# Greasy Loops Beside Charged Patches: A Minibinder Against a Phosphotriesterase

The target is a phosphotriesterase from the Stenotrophomonas maltophilia group, and the sequence shown may be one domain of it. The binder is a minibinder of 66 residues. None of what follows has been tested at the bench: structures and outcomes alike are computed predictions.

The site poses a mixed chemical problem. Target loops offer greasy side chains (Leu30, Ile31, Pro130, Leu131, Leu132), with Tyr101 and Trp107 on nearby strands. Around them sit charges of both signs: Asp65 and Glu104 are acidic, while Arg138 and Arg141 on a helix are basic. A binder must cover the grease and also answer the charges.

Target sequence: MLRFIRAGDVFCFTRNDRKFYFGQIISKALIGHCVQIFDLCKYAPEISKNELLHVKVTIPPIILDSYAIFDRKVDVHGDWRVIGQSDIGDTSRFESYFFCYGIESNWKKISAMGSDEQVISDEEAMTLQPLLALTNFRFWRSFDAFQASVDGSWSHQF

Starting binder sequence: MPKNLKDFIDYLKKEHGISMINVKFQFEQSGLSDETFLEILKEVLELTEDPDDFVDELMAKINKMK

Co-folded model of the target and the binder:
């Protein structure tokens, strides 16, 4: 088990030890950690500072079941690894992105920064992604669907 | 099968890879007793074909109980 997962941690992940994808820890959520996933695929588990400066992000903020994911032992290194640290920069897109949780007639939302909790209507809750910490399997299902999507939309499937 | 909620959640993780933090969070949000929530978990597990859909189906079940 990792001792700490910290805002700014840069990680790589893979299914096949051949194609590597990258992301960054943004914040601690109510459960798990909010991350961003970079639009970058490499055949090596390394990302340079120059690559980090120029990566784009099209996947919206997501929440991972982070300690379960980073504690996976597939081989000596695991299939999800923290590989570095970098400044997050402007957090405005995470401050303005919300997840919903609760039950009918008692919905709340909270930002991807883990702040600004508000009570919301059932109608607004239907427009938001659920606060659900993705497992490895659930993440890959959504990621594969996103990559196959004609409009490039991401969603948590119910 | 375990007879108390805590051990059943551990069983779900160990035997089916189901996220403990999501299940515990849904329990907290539900306001249900241990016994009632445990029965719901058993029902969802029995009916769920794919463990990756478990939490979605749990959320749907809890919302129908209003």
């Amino acid at each position: 088990m990792l001792r700490f997962i910290r805002a700014g941690d840069v990680f790589c992940f893979t299914r096949n030890d051949r194609k590597f994808y990258f992301g960054q820890i943004i914040s601690k959520a109510l459960i798990g950690h909010c991350v961003q996933i970079f639009d970058l695929c490499k055949y090596a588990p390394e990302i340079s500072k120059n690559e980090l400066l120029h990566v784009k992000v099209t996947i919206p903020p997501i929440i991972l079941d982070s300690y379960a994911i980073f504690d996976r032992k597939v081989d000596v290194h695991g299939d999800w690894r923290v590989i570095g640290q970098s400044d997050i920069g402007d957090t405005s897109r995470f401050e303005s992105y919300f997840f919903c949780y609760g039950i009918e007639s008692n919905w709340k939302k909270i930002s991807a920064m883990g702040s600004d909790e508000q009570v919301i209507s059932d109608e607004e809750a239907m427009t938001l992604q659920p606060l659900l910490a993705l497992t490895n399997f659930r993440f890959w299902r959504s990621f594969d669907a996103f990559q196959a999507s004609v409009d490039g939309s991401w969603s948590h499937q119910f | 099968m375990p007879k108390n909620l805590k051990d059943f959640i551990d069983y779900l993780k160990k035997e089916h890879g189901i996220s403990m933090i999501n299940v515990k969070f849904q329990f907290e949000q539900s306001g249900l007793s241990d016994e009632t929530f445990l029965e719901i978990l058993k029902e969802v597990l029995e009916l769920t074909e794919d463990p990756d859909d478990f939490v979605d189906e749990l959320m749907a079940k809890i919302n129908k109980m209003k």

The starting design is the first reference. Each trial applies its swaps to the current reference, and they are kept only if the result replaces it.

## Trial 1: leucine at 21, glutamate at 24, arginine at 63

This trial puts leucine in place of Ile21, glutamate in place of Lys24 and arginine in place of Asn63. Ile21, on helix 2, packs against the target's Ile31, Asp65 and Ala133. Lys24 has no steady contact. Asn63, on helix 4, uses its side chain to hydrogen-bond the backbone of the target's Glu104.

Together the swaps are predicted to impair binding, and the reference stands. Leu21 keeps Ile31 and Asp65 but not Ala133. Arg63 reaches Trp107, Met126 and the backbones of Ala125 and Leu128, while Ser19 loses its hydrogen bond to Asp65. The new contacts may not repay the lost ones, though no single swap can be blamed.

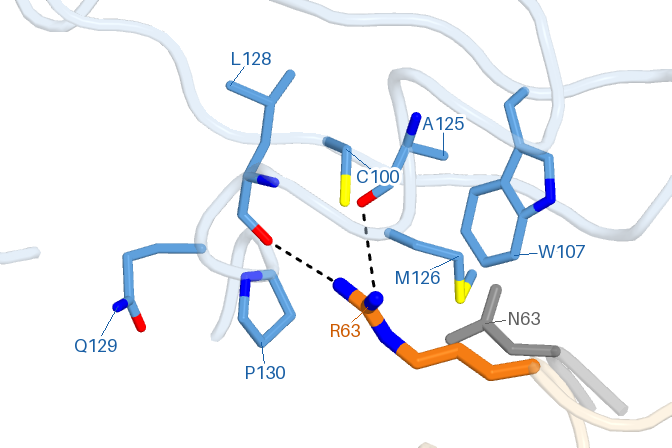
Asn63 (gray) swapped to arginine (orange), with the old binder laid onto the new pose, near the target's Trp107, Met126 and Leu128 (blue). Dashes in these pictures mark polar contacts in a single prediction; only those that persist from model to model count as bonds in the text.

## Trial 2: phenylalanine at 29, arginine at 66

Phenylalanine comes in place of Gln29, and arginine in place of Lys66. Gln29, on helix 2, lies against the target's Tyr101 and Gly102; Lys66, at the chain's end, rests on Glu104.

The pair is predicted to impair binding severely, so neither swap is kept. The model offers no trustworthy placement, hence no new contacts to read. Arg66 preserves the positive charge, so the bulkier, nonpolar ring at 29 is the likelier problem, but this is only an inference.

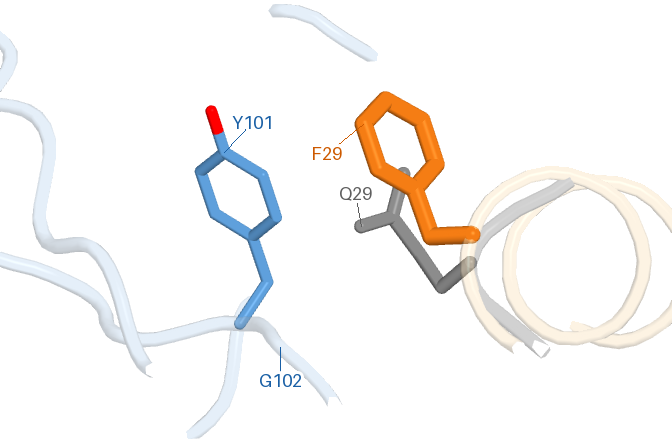
Gln29 swapped to phenylalanine, beside the target's Tyr101 and Gly102.

## Trial 3: histidine at 19, tyrosine at 66

Here histidine stands in place of Ser19 and tyrosine in place of Lys66. Ser19, in the loop before helix 2, hydrogen-bonds the target's Asp65. Lys66 again lies on Glu104.

Binding is predicted to be strongly impaired, and the reference is unchanged. The binder's position becomes too uncertain to list contacts. Tyrosine removes a positive charge near an acidic residue, which may contribute; the effect of the larger side chain at 19 cannot be separated.

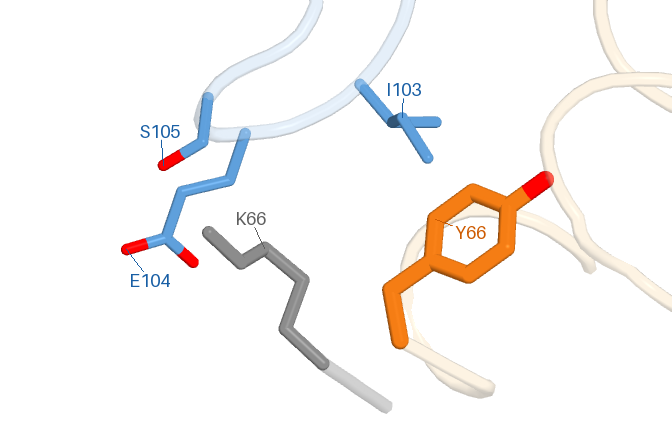
Lys66 swapped to tyrosine, near the target's Ile103, Glu104 and Ser105.

## Trial 4: threonine at 19, leucine at 52, glutamine at 55

The swaps are threonine in place of Ser19, leucine in place of Asp52 and glutamine in place of Val55. Ser19 bonds to Asp65. Asp52, in the loop before helix 4, packs on the target's Phe137, and its backbone hydrogen-bonds Arg138. Val55 just grazes Leu132.

The set is predicted to impair binding by a wide margin and is dropped. No reliable pose emerges. One plausible factor is the loss of Asp52's negative charge in an arginine-rich area.

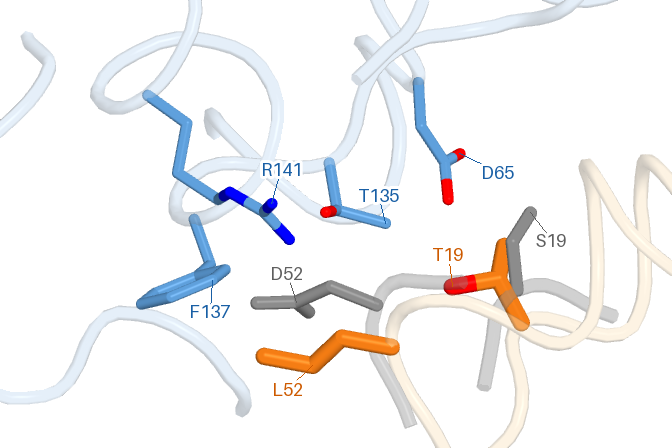
Asp52 swapped to leucine and Ser19 to threonine, with the target's Asp65, Phe137 and Arg141.

## Trial 5: isoleucine at 25, alanine at 50, asparagine at 56

Isoleucine is placed in place of Phe25, alanine in place of Asp50 and asparagine in place of Asp56. Phe25, on helix 2, covers the target's Leu30, Ile31, Tyr101 and Leu131. Asp50 forms a salt bridge with Arg141; Asp56 forms one with Arg138 and also packs on Phe158.

The combination is predicted to impair binding severely, leaving the reference in place. The modelled pose cannot be trusted. The trial shrinks the main greasy contact and removes two acids facing arginines, and either could matter.

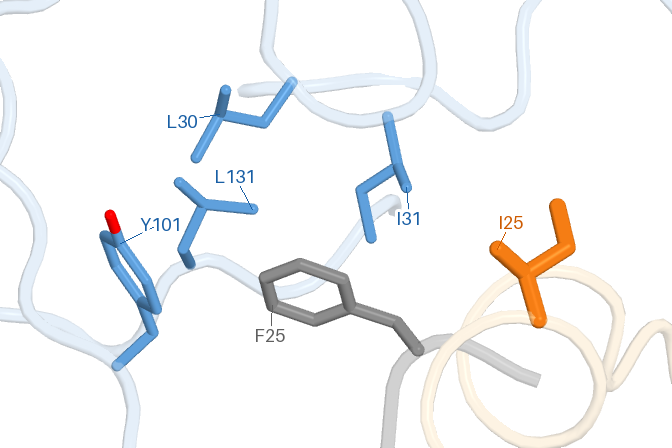
Phe25 swapped to isoleucine, the variant laid onto the earlier design's pose, with the target's Leu30, Ile31, Tyr101 and Leu131.

## Trial 6: lysine at 21, serine at 29, tryptophan at 52

Lysine goes in place of Ile21, serine in place of Gln29 and tryptophan in place of Asp52. In the reference, Ile21 packs on the target's Ile31, Asp65 and Ala133, Gln29 on Tyr101 and Gly102, and Asp52 on Phe137.

These swaps are predicted to impair binding greatly, and none is carried forward. The interface is not resolved with any confidence. Lysine could in principle attract Asp65, but it would also bring a charge to Ile31 and Ala133, a likely cost.

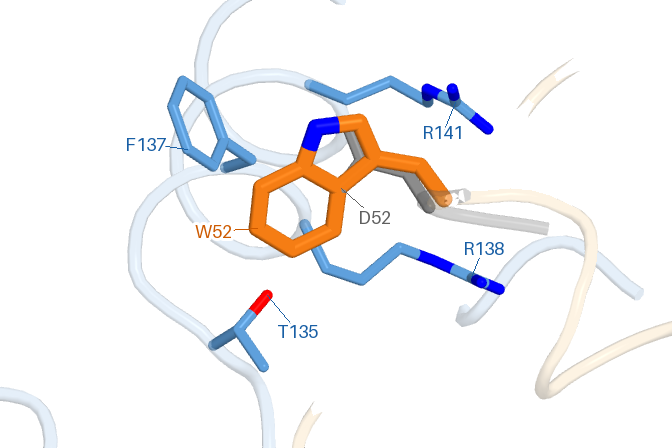
Asp52 swapped to tryptophan, the variant laid onto the earlier design's pose, with the target's Phe137, Arg138 and Arg141.

## Trial 7: alanine at 53, asparagine at 56, alanine at 66

Alanine takes the place of Asp53 and of Lys66, and asparagine comes in place of Asp56. Asp53 forms a salt bridge with the target's Arg141, Asp56 forms one with Arg138, and Lys66 packs on Glu104.

The result is predicted to impair binding plainly, though less drastically than many losses here, and the reference holds. The variant's contacts remain unclear. Removing two acids that face arginines at once probably weakens the charge match.

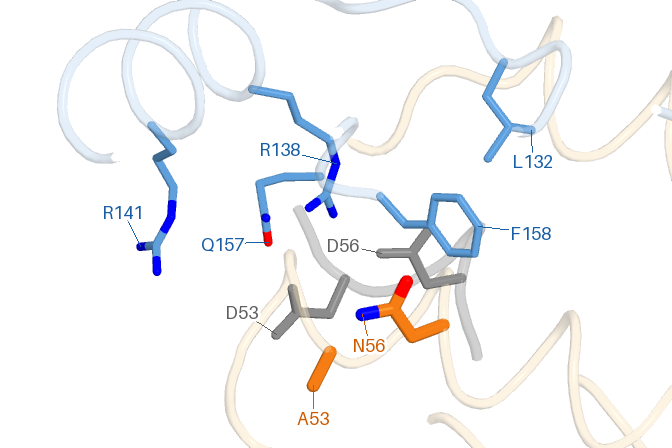
Asp56 swapped to asparagine and Asp53 to alanine, near the target's Arg138, Arg141 and Phe158.

## Trial 8: serine at 21, 46 and 50

Serine comes in place of Ile21, Glu46 and Asp50. Ile21 packs on the target's Ile31, Asp65 and Ala133, and Asp50 holds a salt bridge with Arg141. Glu46, on helix 3, makes no steady contact.

A severe impairment of binding is predicted, and the swaps are discarded. No dependable placement is available. Serine is small and polar, so it probably covers Ile31 poorly; losing Asp50's charge may add to the harm.

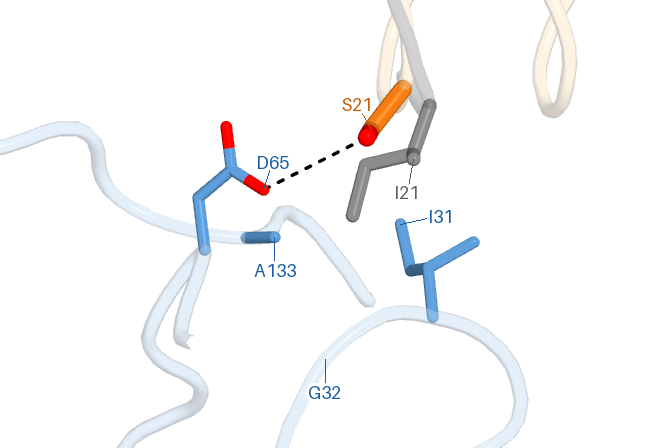
Ile21 swapped to serine, near the target's Ile31, Asp65 and Ala133.

## Trial 9: tryptophan at 25, asparagine at 56, alanine at 66

Tryptophan is set in place of Phe25, asparagine in place of Asp56 and alanine in place of Lys66. Phe25 touches the target's Leu30, Ile31, Tyr101 and Leu131; Asp56 pairs with Arg138, and Lys66 lies on Glu104.

The trio is predicted to impair binding strongly, so the reference stays. The pose is again unreliable. Tryptophan keeps the aromatic character but is larger, and may not fit the space phenylalanine fills; the two lost charges are equally open to suspicion.

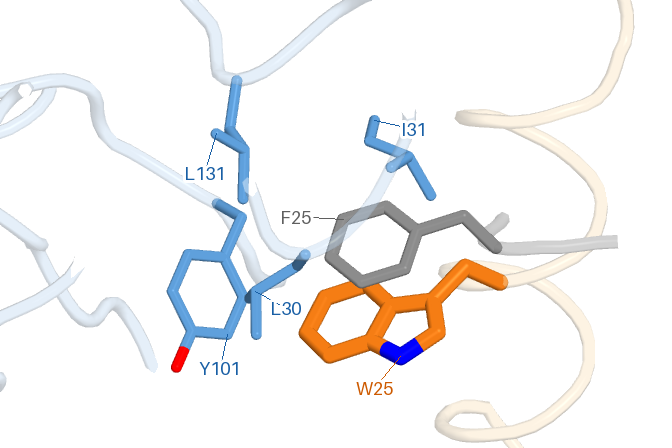
Phe25 swapped to tryptophan, with the target's Leu30, Ile31, Tyr101 and Leu131.

## Trial 10: asparagine at 25, methionine at 55, arginine at 66

This trial has asparagine in place of Phe25, methionine in place of Val55 and arginine in place of Lys66. Phe25 covers the same four greasy target residues, Val55 brushes Leu132, and Lys66 packs on Glu104.

Binding is predicted to suffer a large impairment, and nothing is carried forward. The model does not settle on a clear interface. Asparagine's polar amide is a poor match for Leu30, Ile31 and Leu131, a likely though not isolated cause.

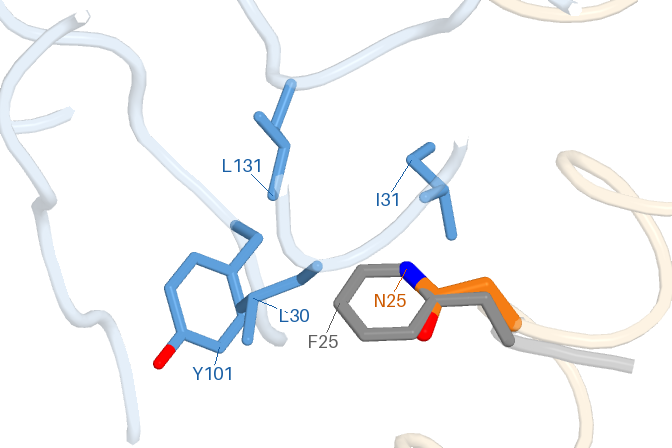
Phe25 swapped to asparagine, with the target's Leu30, Ile31, Tyr101 and Leu131.

## Trial 11: tyrosine at 53, isoleucine at 59, valine at 62

Tyrosine comes in place of Asp53, isoleucine in place of Met59 and valine in place of Ile62. Asp53 makes a salt bridge with the target's Arg141. Met59 and Ile62 are on helix 4, where Met59 packs on Phe158 and Ile62 only skims Ile103.

The set is predicted to improve binding by a large margin, and all three swaps enter the new reference. Tyr53 packs on Arg138 and Arg141, and Ile59 on Leu132; Val62 still only skims Ile103. Asp52 gains a salt bridge with Arg141 but loses its backbone bond to Arg138, and Asn63 loses its bond to Glu104. Asp52 may make up for the charge lost at 53, but the gain belongs to the set.

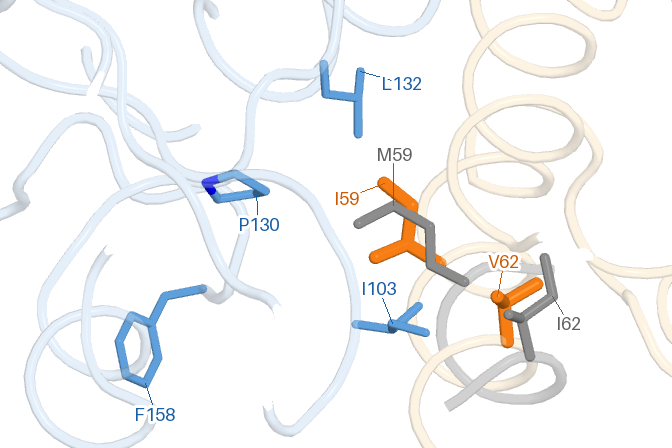
Met59 swapped to isoleucine and Ile62 to valine, near the target's Ile103, Pro130, Leu132 and Phe158.

## Trial 12: lysine at 21, isoleucine at 22

Lysine stands in place of Ile21 and isoleucine in place of Asn22. In the current reference, Ile21 packs on the target's Ile31 and Asp65. Asn22 packs on Ala133 and uses its side chain to hydrogen-bond that residue's backbone.

The pair is predicted to impair binding severely, and the reference is retained. No contacts can be assigned with confidence. Isoleucine cannot make Asn22's side-chain hydrogen bond, a probable part of the loss.

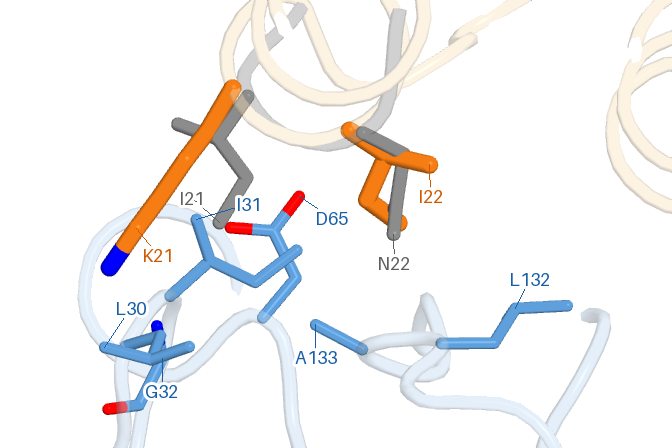
Ile21 swapped to lysine and Asn22 to isoleucine, the variant laid onto the earlier design's pose, with the target's Ile31, Asp65 and Ala133.

## Trial 13: valine at 21, tryptophan at 62

Valine goes in place of Ile21 and tryptophan in place of Val62. Ile21 packs on the target's Ile31 and Asp65, while Val62 has only light contact with Ile103.

Predicted binding is essentially unchanged, so the reference remains and neither swap is kept. The shorter Val21 only grazes Ile31 and Asp65, whereas Trp62 packs on Ile103 and Gln29 regains Gly102. The smaller contact at one end and the larger one at the other may offset each other.

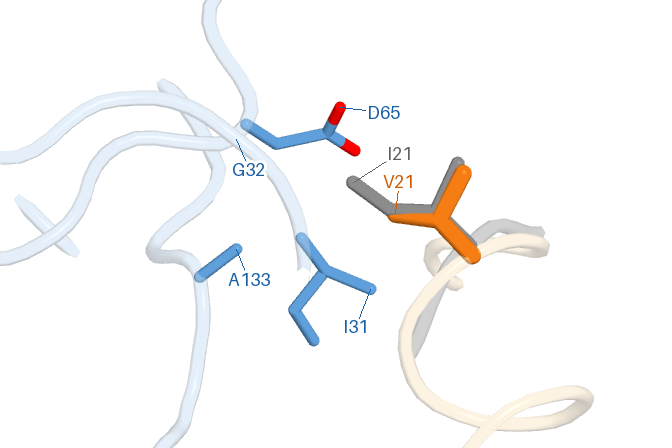
Ile21 swapped to valine, near the target's Ile31, Asp65 and Ala133.

## Trial 14: leucine at 21, arginine at 63

Leucine is placed in place of Ile21 and arginine in place of Asn63. Ile21 packs on the target's Ile31 and Asp65; Asn63 now packs on Trp107.

The pair is predicted to improve binding clearly, and both swaps join the reference. Leu21 keeps its predecessor's contacts. Arg63 still packs on Trp107, and its backbone hydrogen-bonds the backbone of Glu104. Gln29 now packs on Gly102 and hydrogen-bonds its backbone. These added contacts may explain the gain. Both swaps also appear in Trial 1, but with glutamate at 24 and a different reference, so the cause of the contrast is unresolved.

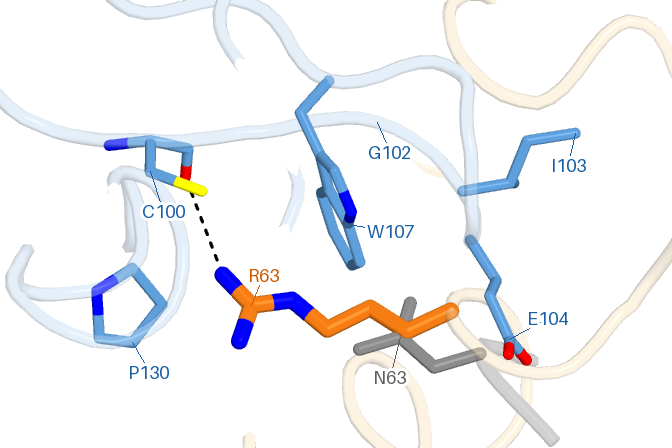
Asn63 swapped to arginine, near the target's Ile103, Glu104, Trp107 and Pro130.

## Trial 15: asparagine at 19, phenylalanine at 22, glutamate at 53

Asparagine comes in place of Ser19, phenylalanine in place of Asn22 and glutamate in place of Tyr53. Ser19 bonds to the target's Asp65, Asn22 to the backbone of Ala133, and Tyr53 packs on Arg138 and Arg141.

Binding is predicted to be severely impaired, and the reference stands. The pose is too doubtful to interpret. Glutamate should suit nearby arginines by charge, so the lost hydrogen bond at 22 is an easier explanation, though unproven.

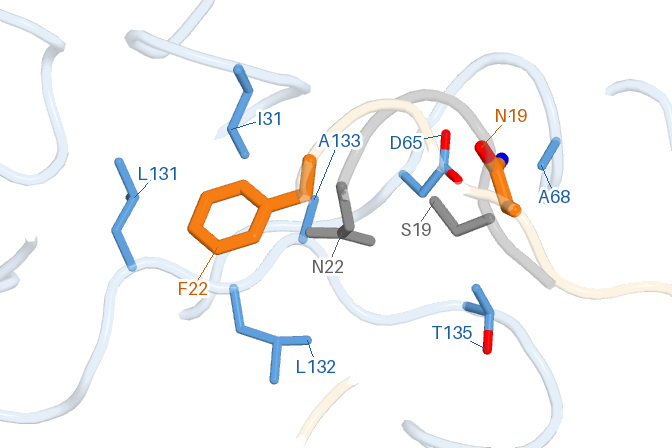
Asn22 swapped to phenylalanine and Ser19 to asparagine, the variant laid onto the earlier design's pose, with the target's Asp65, Leu132 and Ala133.

## Trial 16: isoleucine at 26, tryptophan at 52, glutamine at 53

The swaps are isoleucine in place of Gln26, tryptophan in place of Asp52 and glutamine in place of Tyr53. Gln26, on helix 2, lightly meets the target's Leu131. Asp52 packs on Phe137 and forms a salt bridge with Arg141, next to which Tyr53 also packs.

Together they are predicted to impair binding heavily, and all are dropped. No firm interface is modelled. Losing the acid at 52 probably matters, since tryptophan cannot form that salt bridge.

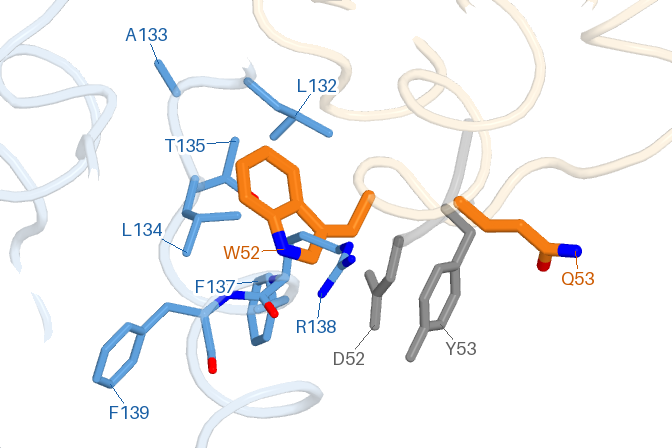
Asp52 swapped to tryptophan and Tyr53 to glutamine, the variant laid onto the earlier design's pose, with the target's Phe137 and Arg138.

## Trial 17: valine at 25, methionine at 63, lysine at 65

Valine takes the place of Phe25, methionine that of Arg63 and lysine that of Met65. Phe25 covers the target's Leu30, Ile31, Tyr101 and Leu131. Arg63 packs on Trp107 and bonds to Glu104 through its backbone; Met65 has slight contact with Ile103 and Glu104.

The trio is predicted to impair binding severely and leaves the reference untouched. Contacts cannot be read reliably. Valine is much smaller than phenylalanine, so poorer cover of the greasy patch is a reasonable suspicion.

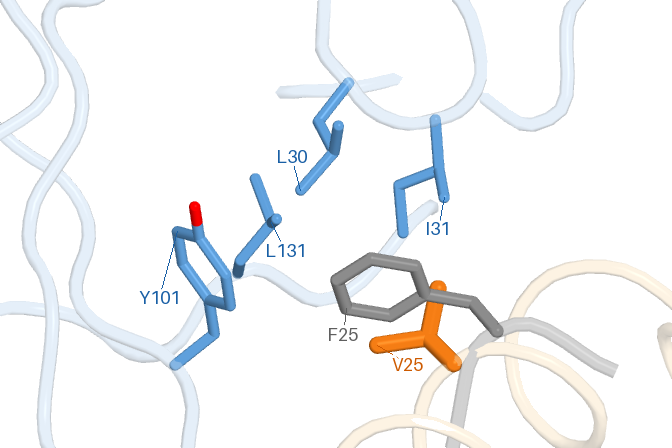
Phe25 swapped to valine, with the target's Leu30, Ile31, Tyr101 and Leu131.

## Trial 18: tyrosine at 22, leucine at 52, tyrosine at 63

Tyrosine stands in place of Asn22 and of Arg63, with leucine in place of Asp52. Asn22 bonds to the backbone of the target's Ala133, Asp52 forms a salt bridge with Arg141, and Arg63 packs on Trp107.

The combination is predicted to impair binding greatly, so the reference is kept. The binder's placement is unsure. Leucine cannot replace Asp52's salt bridge, one likely contributor among three changes.

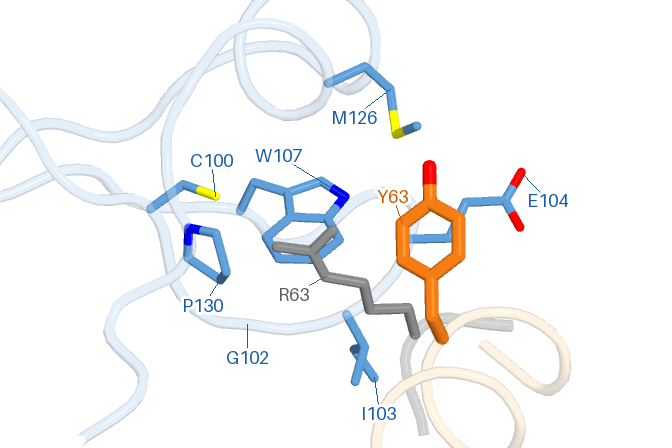
Arg63 swapped to tyrosine, near the target's Glu104, Trp107, Met126 and Pro130.

## The design that remains

The overall best is the reference set in Trial 14. It differs from the start by Leu21, Tyr53, Ile59, Val62 and Arg63, and its predicted binding is far better than that of the starting design.

Final binder sequence: MPKNLKDFIDYLKKEHGISMLNVKFQFEQSGLSDETFLEILKEVLELTEDPDYFVDELIAKVRKMK

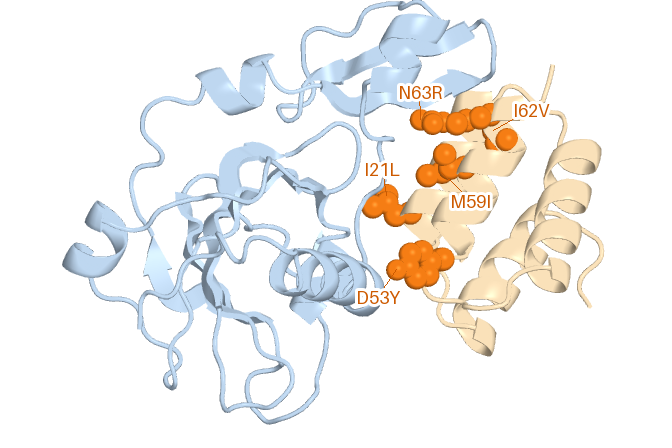
The whole final complex, target in pale blue and binder in pale orange, with the side chains that differ from the start as orange spheres.

## What this target wants from a binder

The predictions favor a greasy center on helix 2. Phe25 meets the target's Leu30, Ile31, Tyr101 and Leu131, and every trial that replaces it, whether with a smaller, larger or polar side chain, loses heavily, though always alongside other swaps. Position 21 favors a medium-sized aliphatic: isoleucine and leucine both serve, while lysine and serine appear only in severe losses.

Around that center, small polar contacts appear worth keeping: Ser19 with Asp65, Asn22 with the backbone of Ala133, and Gln29 with Gly102. No replacement tried at these positions belongs to an improved design, but none was tested alone.

Facing Arg138 and Arg141, the predictions favor acids at 50, 52 and 56. Position 53 is different: tyrosine belongs to the most improved set, while alanine, glutamate and glutamine all appear in losing ones. On helix 4, Val55 and Ile59 suit the greasy Leu132, and Arg63 suits Trp107 and the backbone of Glu104, though arginine there also features in a losing trial.

What to avoid, on these predictions, is resizing Phe25, placing a charge at 21, or stripping acids from the arginine-facing loop. Position 66 remains unsettled, because its swaps always arrive with others. Testing swaps singly would show which of these lessons stand alone.